Biochemist: The target is a heme-binding protein from Novosphingobium sp. AAP83, possibly just one domain: MGSQTMGDAVIALAVARKQTVTVAIVDAGGNLLYFRRMDGTGTGTIPAAIGKAKSALALEAPTQTFSDMASRNLGLALGFLSSDFTILGGGQPIRINGMVVGGIAVSGGAGGEDDLYNNAGLAAIGATLAD

The starting binder is a nanobody, numbered sequentially: QVQLVESGGGLVQAGGSLRLSCAASRRTFPFFNAAWFRQAPGKEREFVAKILAADDSTTYGDSVKGRFTISRDKGKNTVYLQMDSLKPEDTAVYYCAAISLAKDSTSAEDYRYWGQGTQVTVSS

Backbone model:
């Protein structure tokens, strides 16, 4: 899957932008393949990044989609959370040849930037952000 | 991965009713959009009904509207198709399908997960 290539690309972009982030990448079984928390990034980003990556994998969708849906429907938000799915944006499924083979997520970026970093990771292996 | 298994097909006389079930292998299934498609011999696979994960809204193909009802039991990880007022032209293999909640489609080629199908035969 190239998880080191993806994670290293995210970190390289964060360094270039003088920002600190946490990146997590999981395989098709939801197992952690890559994790980095840059110095100075808050510890809350650890479970956030891992949870976003796992949720994007499990539901095969960007977690921003969950966040948008949850913001409009409290019952749905409670359903996601009670099933251990995040309602935070910044997680992306990793698709290769149309098949979801993992999840990638970033936390700790300024609002809306987590998917910018995800795109850098995905692009490093020739993949793209999901809709 | 979501594995889907249909059941409830069979032979029924015109005017009768059948209820199809689609059981899913993964507890995540309630968070996927689900649909029924059918394929009669020599014809393309036809959209029958869908139910959206976000709000349980439903959509039906023109040929079945008013006669068929799609529903979902999230606790049993199952989607149903209630088929009433059956006609011989409803004879087909019926397939359950699923797709990410991020996609809303009536086109079979967009669906990722499929059951093996269940035969429904309506005699005159």
């Amino acid at each position: 899957m190239g998880s080191q290539t993806m994670g290293d690309a995210v970190i390289a972009l964060a360094v270039a932008r003088k920002q600190t982030v946490t990146v997590a990448i999981v395989d098709a079984g939801g197992n952690l393949l890559y994790f980095r928390r840059m110095d100075g990034t808050g510890t809350g980003t650890i479970p956030a990044a891992i949870g976003k990556a796992k949720s994007a994998l499990a539901l095969e969708a960007p977690t921003q989609t969950f966040s948008d849906m949850a913001s409009r429907n409290l019952g749905l938000a409670l359903g996601f959370l009670s099933s251990d799915f995040t309602i935070l944006g910044g997680g992306q499924p990793i698709r290769i040849n149309g098949m979801v083979v993992g999840g990638i997520a970033v936390s700790g970026g300024a609002g809306g930037e987590d998917d910018l970093y995800n795109n850098a990771g995905l692009a490093a292996i020739g993949a793209t952000l999901a809709d | 991965q979501v594995q889907l298994v249909e059941s409830g097909g069979g032979l029924v006389q015109a005017g009768g009713s059948l209820r199809l079930s689609c059981a899913a292998s993964r507890r995540t299934f309630p968070f996927f959009n689900a649909a029924w498609f059918r394929q009669a011999p020599g014809k393309e696979r036809e959209f029958v009904a869908k139910i959206l994960a976000a709000d349980d809204s439903t959509t039906y193909g023109d040929s079945v509207k008013g006669r068929f009802t799609i529903s979902r039991d999230k606790g049993k990880n199952t989607v149903y198709l209630q088929m009433d007022s059956l006609k011989p032209e409803d004879t087909a293999v019926y397939y359950c399908a699923a797709i990410s909640l991020a996609k809303d489609s009536t086109s079979a080629e967009d669906y990722r997960y499929w059951g093996q199908g269940t035969q429904v035969t309506v005699s005159s």

How does it sit?

Structural biologist: CDR1 covers a hydrophobic patch around target L59 and F80, CDR2 reaches target M69, and CDR3 lies along target E60 and the helix carrying T65. All structures and outcomes here are computed, so real binding may differ.

Biochemist: Take F31L, R112G and Y113N. Binder F31 contacts target L59, G79, F80, S83 and F85, while R112 and Y113 hydrogen-bond to the target's G98 backbone and E60, respectively. Is association less stable?

Structural biologist: Yes, far less, by prediction. The mutant has no reliable pose. Shrinking three contacting side chains probably removes too much interface.

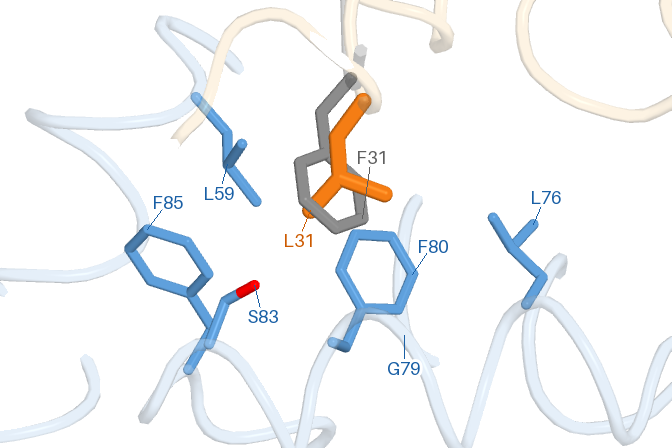
F31L beside target L59, F80 and F85, with the old side chain gray, the new one orange and target residues blue. In every panel, a dashed line is a polar contact in that particular model; some don't hold up in repeat predictions, and the text doesn't count them.

Biochemist: Imagine F31Y, F32L and Y113R, where binder F32 rests against target L59 and E60. How would affinity compare?

Structural biologist: Much lower than the start, the model suggests, with no dependable placement. Tyrosine's hydroxyl may suit the hydrophobic patch poorly, though any of the three could be responsible.

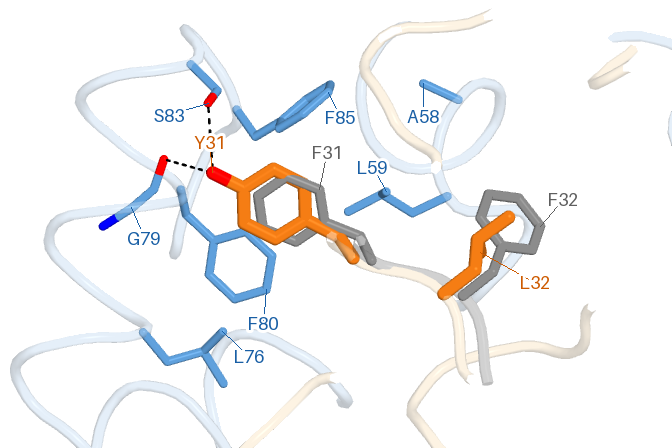
F31Y and F32L near target L59, F80 and F85.

Biochemist: Should F32N with L101S go into affinity maturation? Binder L101 nestles against target T65, F66, M69 and F80.

Structural biologist: No, predicted binding falls sharply, and the pose is uncertain. Small polar side chains presumably leave two greasy surfaces uncovered.

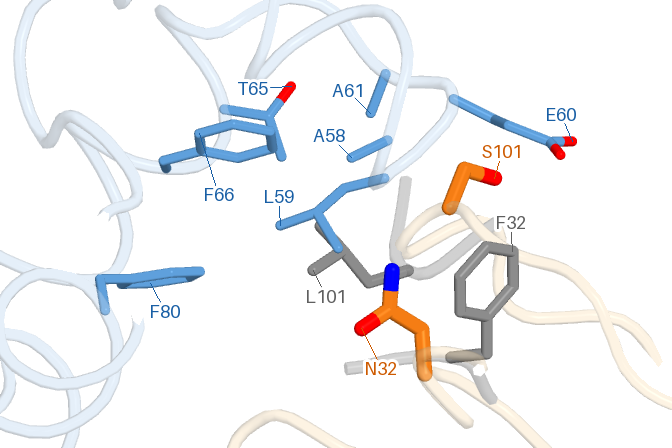
L101S and F32N, laid onto the earlier pose, near target L59, E60 and F66.

Biochemist: Do F31S, F32Y and L101S, all at those hydrophobic contacts, destabilize the complex?

Structural biologist: Yes, greatly, in the prediction. No convincing arrangement emerges, perhaps because two serines cannot replace the nonpolar bulk around target F80.

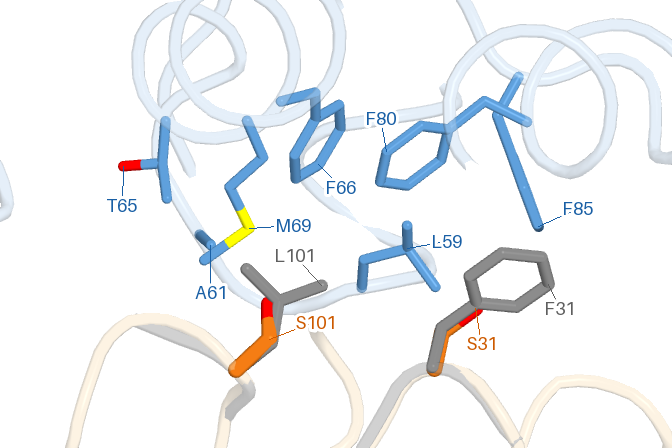
F31S and L101S, laid onto the earlier pose, near target L59, F66 and F80.

Biochemist: Suppose only S100R and A102L differ. Binder S100 hydrogen-bonds to the target's E60 backbone, and A102 touches target T65. What happens to affinity?

Structural biologist: Expect it to be far lower. The model cannot place this mutant with confidence. Both replacements are larger and may crowd CDR3 off the surface.

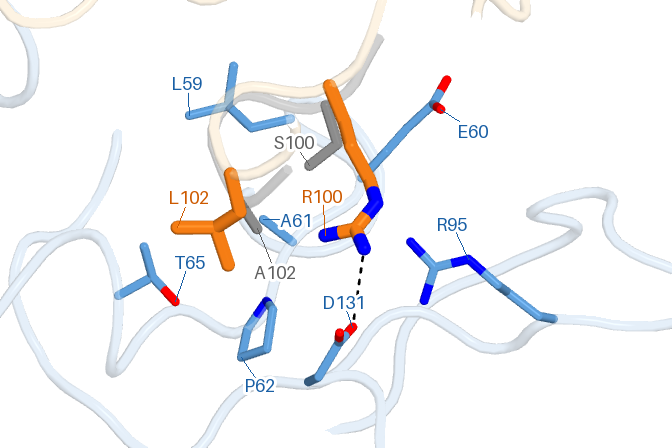
S100R and A102L near target E60, T65 and R95.

Biochemist: Would you advance F31Y, F32Y and L101T, at the contacts with target L59 and F80?

Structural biologist: No, they seem to undermine modelled binding severely, leaving the pose unresolved. Each adds a hydroxyl, which is costly to bury without a partner.

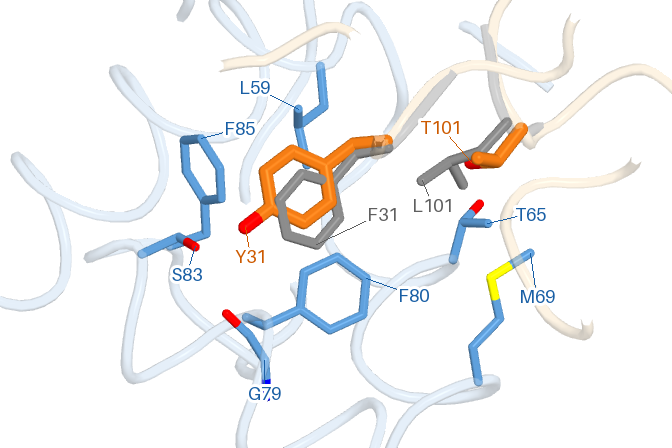
F31Y and L101T, laid onto the earlier pose, near target M69, F80 and F85.

Biochemist: S100T and L101W alter the contacts with the target's E60 backbone and F66. Does association weaken?

Structural biologist: Yes, the computed loss is large, with no trustworthy pose. Tryptophan may be too big, or threonine's branch awkward. The start remains the running best.

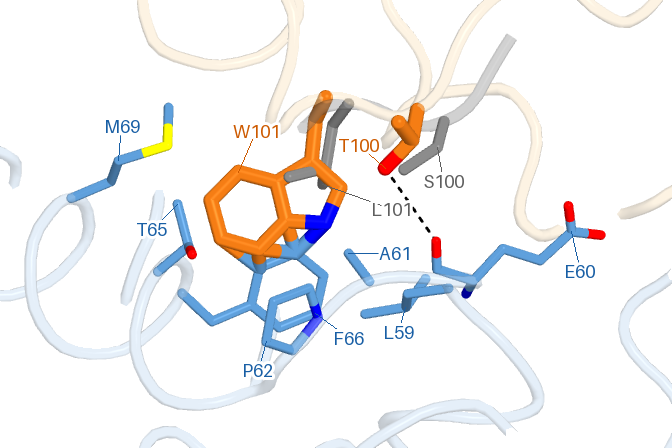
L101W and S100T near target E60, F66 and M69.

Biochemist: Picture A54F, L101I and A102S. Binder A54 touches only target M69, while the other two meet the T65 helix. How does affinity compare?

Structural biologist: Predicted affinity is higher, so this becomes the running best. Binder F54 spreads across target M69, R72, N73 and L76, and its backbone hydrogen-bonds to N73. Binder I101 keeps target F66 and M69, while S102 makes only glancing contacts. Binder F31 also reaches target L76, and binder K103 forms a salt bridge with target D131. The ring's added coverage is a plausible cause, but it isn't isolated.

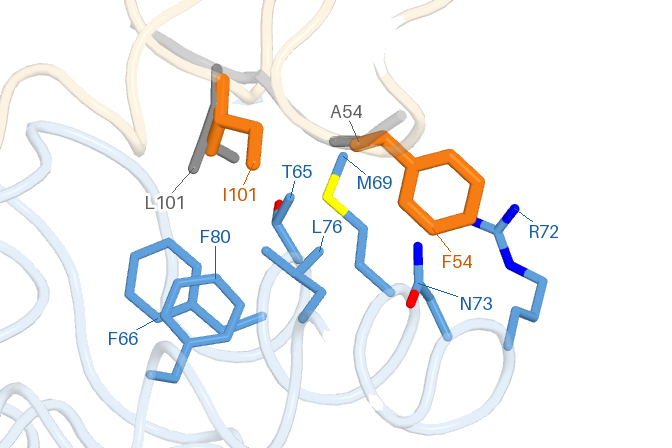
L101I and A54F near target F66, M69, N73 and L76.

Biochemist: Do F32M, S100N and S102T belong in the maturation round? All three old residues meet target E60, S102 only faintly.

Structural biologist: No, predicted binding is weaker than the running best's. Binder M32 has no lasting contact, and N100 loses the hydrogen bond. Binder T102 meets target T65 and CDR1 gains contacts elsewhere, but the links to target F66 and D131 disappear. Losing the ring may let the loops shift.

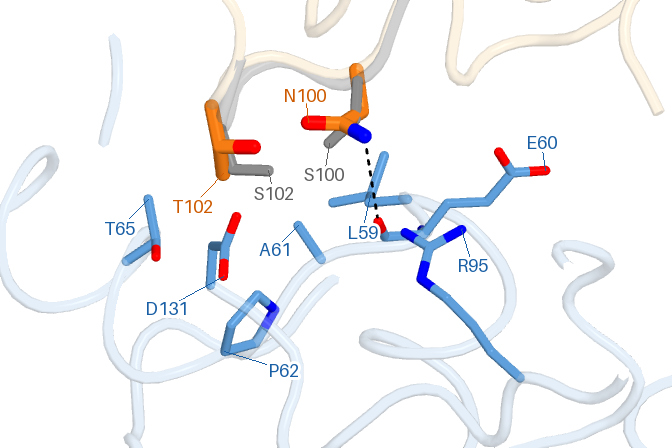
S100N and S102T near target E60, T65 and R95.

Biochemist: What about S100N with Y113H? Both old residues hydrogen-bond to target E60 and lie against it. Is the complex less stable?

Structural biologist: No, it's predicted to be more stable, and becomes the running best. Both hydrogen bonds persist, and binder N100 adds target A61. Asparagine also appeared in the previous mutant, so its fit may depend on neighbors such as binder F32. Histidine's similar contacts don't reveal its share.

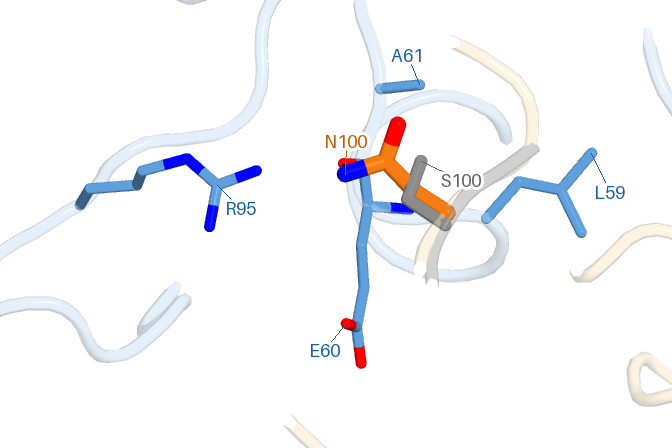
S100N near target E60, A61 and R95.

Biochemist: Consider a version differing only by N100D and I101P. The old residues touch target E60 and A61, and F66 and M69, respectively. Where would affinity land?

Structural biologist: Far below the running best, by prediction. Binder D100 gains a salt bridge with target R95 but loses the backbone hydrogen bond, P101 loses target F66, and the bridge to target D131 goes. Aspartate cannot donate as asparagine does, and proline may distort the loop.

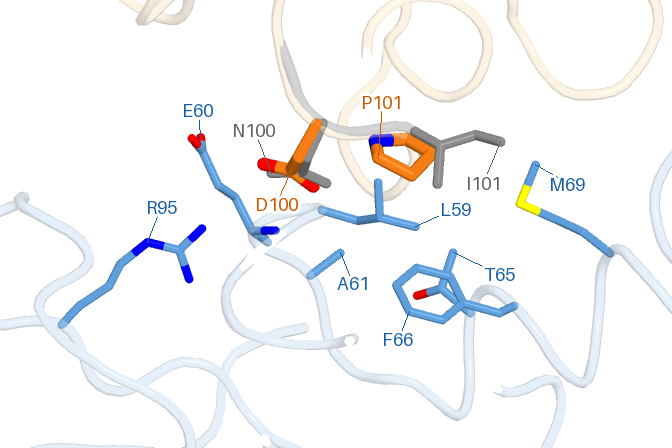
I101P and N100D near target E60, F66 and R95.

Biochemist: Should T28S and F32L go forward? Binder T28 touches target L59 and F85, and F32 spans target L59 and E60.

Structural biologist: No, expected binding drops steeply. Binder S28 trades target L59 for A58, L32 loses target E60, and S102 leaves target T65. The smaller side chains probably cover this surface less well.

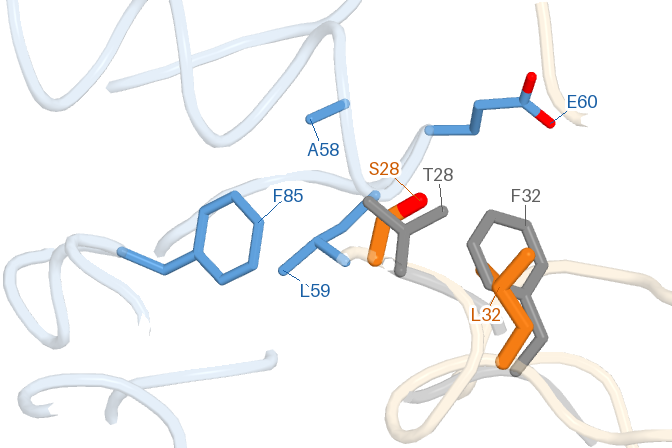
T28S and F32L near target A58, L59, E60 and F85.

Biochemist: N100P, I101M and S102A alter the stretch touching target E60, F66 and T65. Do they loosen the association?

Structural biologist: Yes, substantially, in the model. Binder P100 only grazes the target, M101 exchanges target F66 for L76, and A102 keeps target T65. Proline cannot donate a hydrogen bond, which may explain part of the loss.

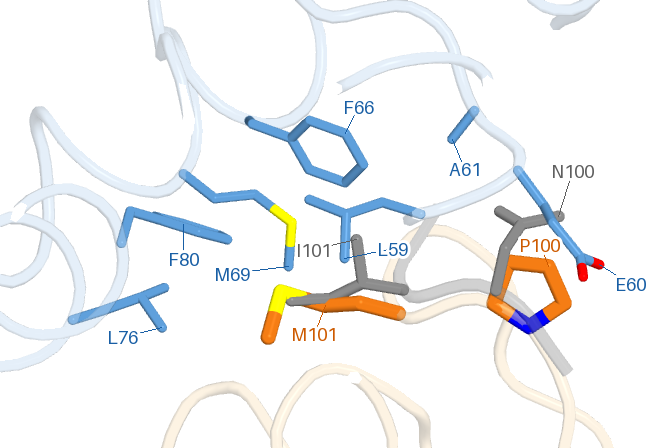
I101M and N100P near target E60, F66 and L76.

Biochemist: Imagine F32V and R112S. Binder F32 meets target L59 and E60, while R112 now just brushes target G98. How would affinity compare?

Structural biologist: Much lower, the prediction says. Neither replacement holds a contact, and binder S102 loses target T65. Since R112 was marginal, I suspect the missing ring.

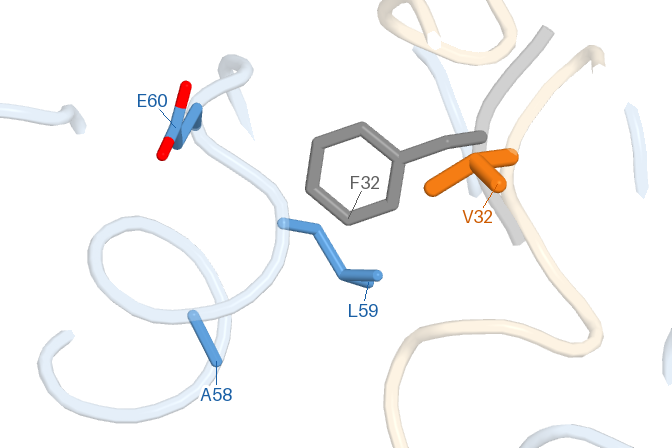
F32V near target A58, L59 and E60.

Biochemist: Would you include T28M, S102G and H113W? The old residues touch target L59 and F85, T65, and E60, respectively.

Structural biologist: No, modelled binding suffers greatly. Binder M28 loses target F85, G102 makes little contact, and W113 lacks the hydrogen bond to target E60. Binder F31, F32 and F54 each lose a contact too, suggesting the larger side chains displace the interface.

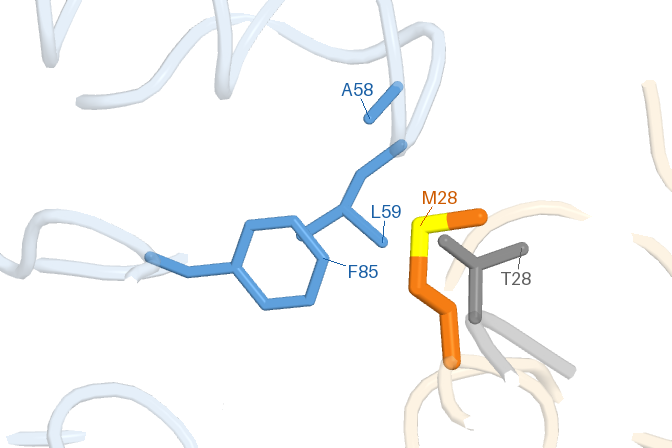
T28M near target A58, L59 and F85.

Biochemist: Which design comes out best overall?

Structural biologist: The one carrying A54F, S100N, L101I, A102S and Y113H: QVQLVESGGGLVQAGGSLRLSCAASRRTFPFFNAAWFRQAPGKEREFVAKILAFDDSTTYGDSVKGRFTISRDKGKNTVYLQMDSLKPEDTAVYYCAAINISKDSTSAEDYRHWGQGTQVTVSS

It's predicted to bind far better than the start, with moderate confidence in the interface.

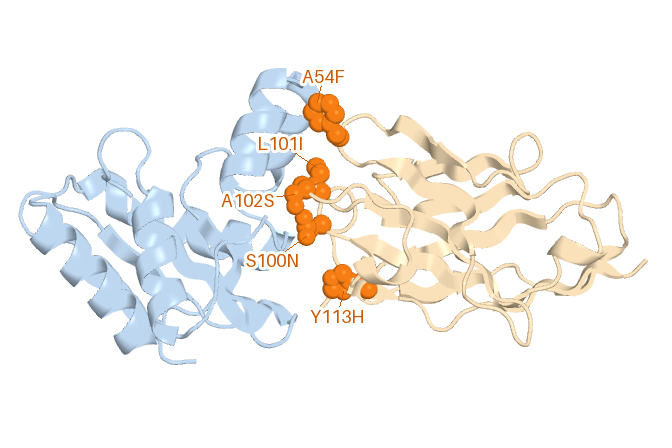
The final complex, with the target pale blue, the binder pale orange and side chains differing from the start as orange spheres.

Biochemist: So what does this target want?

Structural biologist: The predictions favor hydrophobic coverage beside a few polar anchors. On the binder, that means phenylalanines at 31 and 32 over the target's L59 region, with T28 alongside, another phenylalanine at 54 against target M69 and L76, and a branched aliphatic residue at 101 against target F66. They also favor compact hydrogen-bond donors at binder 100 and tyrosine or histidine at 113 for target E60, a small residue at 102, and K103 facing target D131.

They argue against replacing either CDR1 phenylalanine, polar residues at 101, and proline or extra bulk at 100 to 102. Every mutant combined changes, so these preferences remain inferences.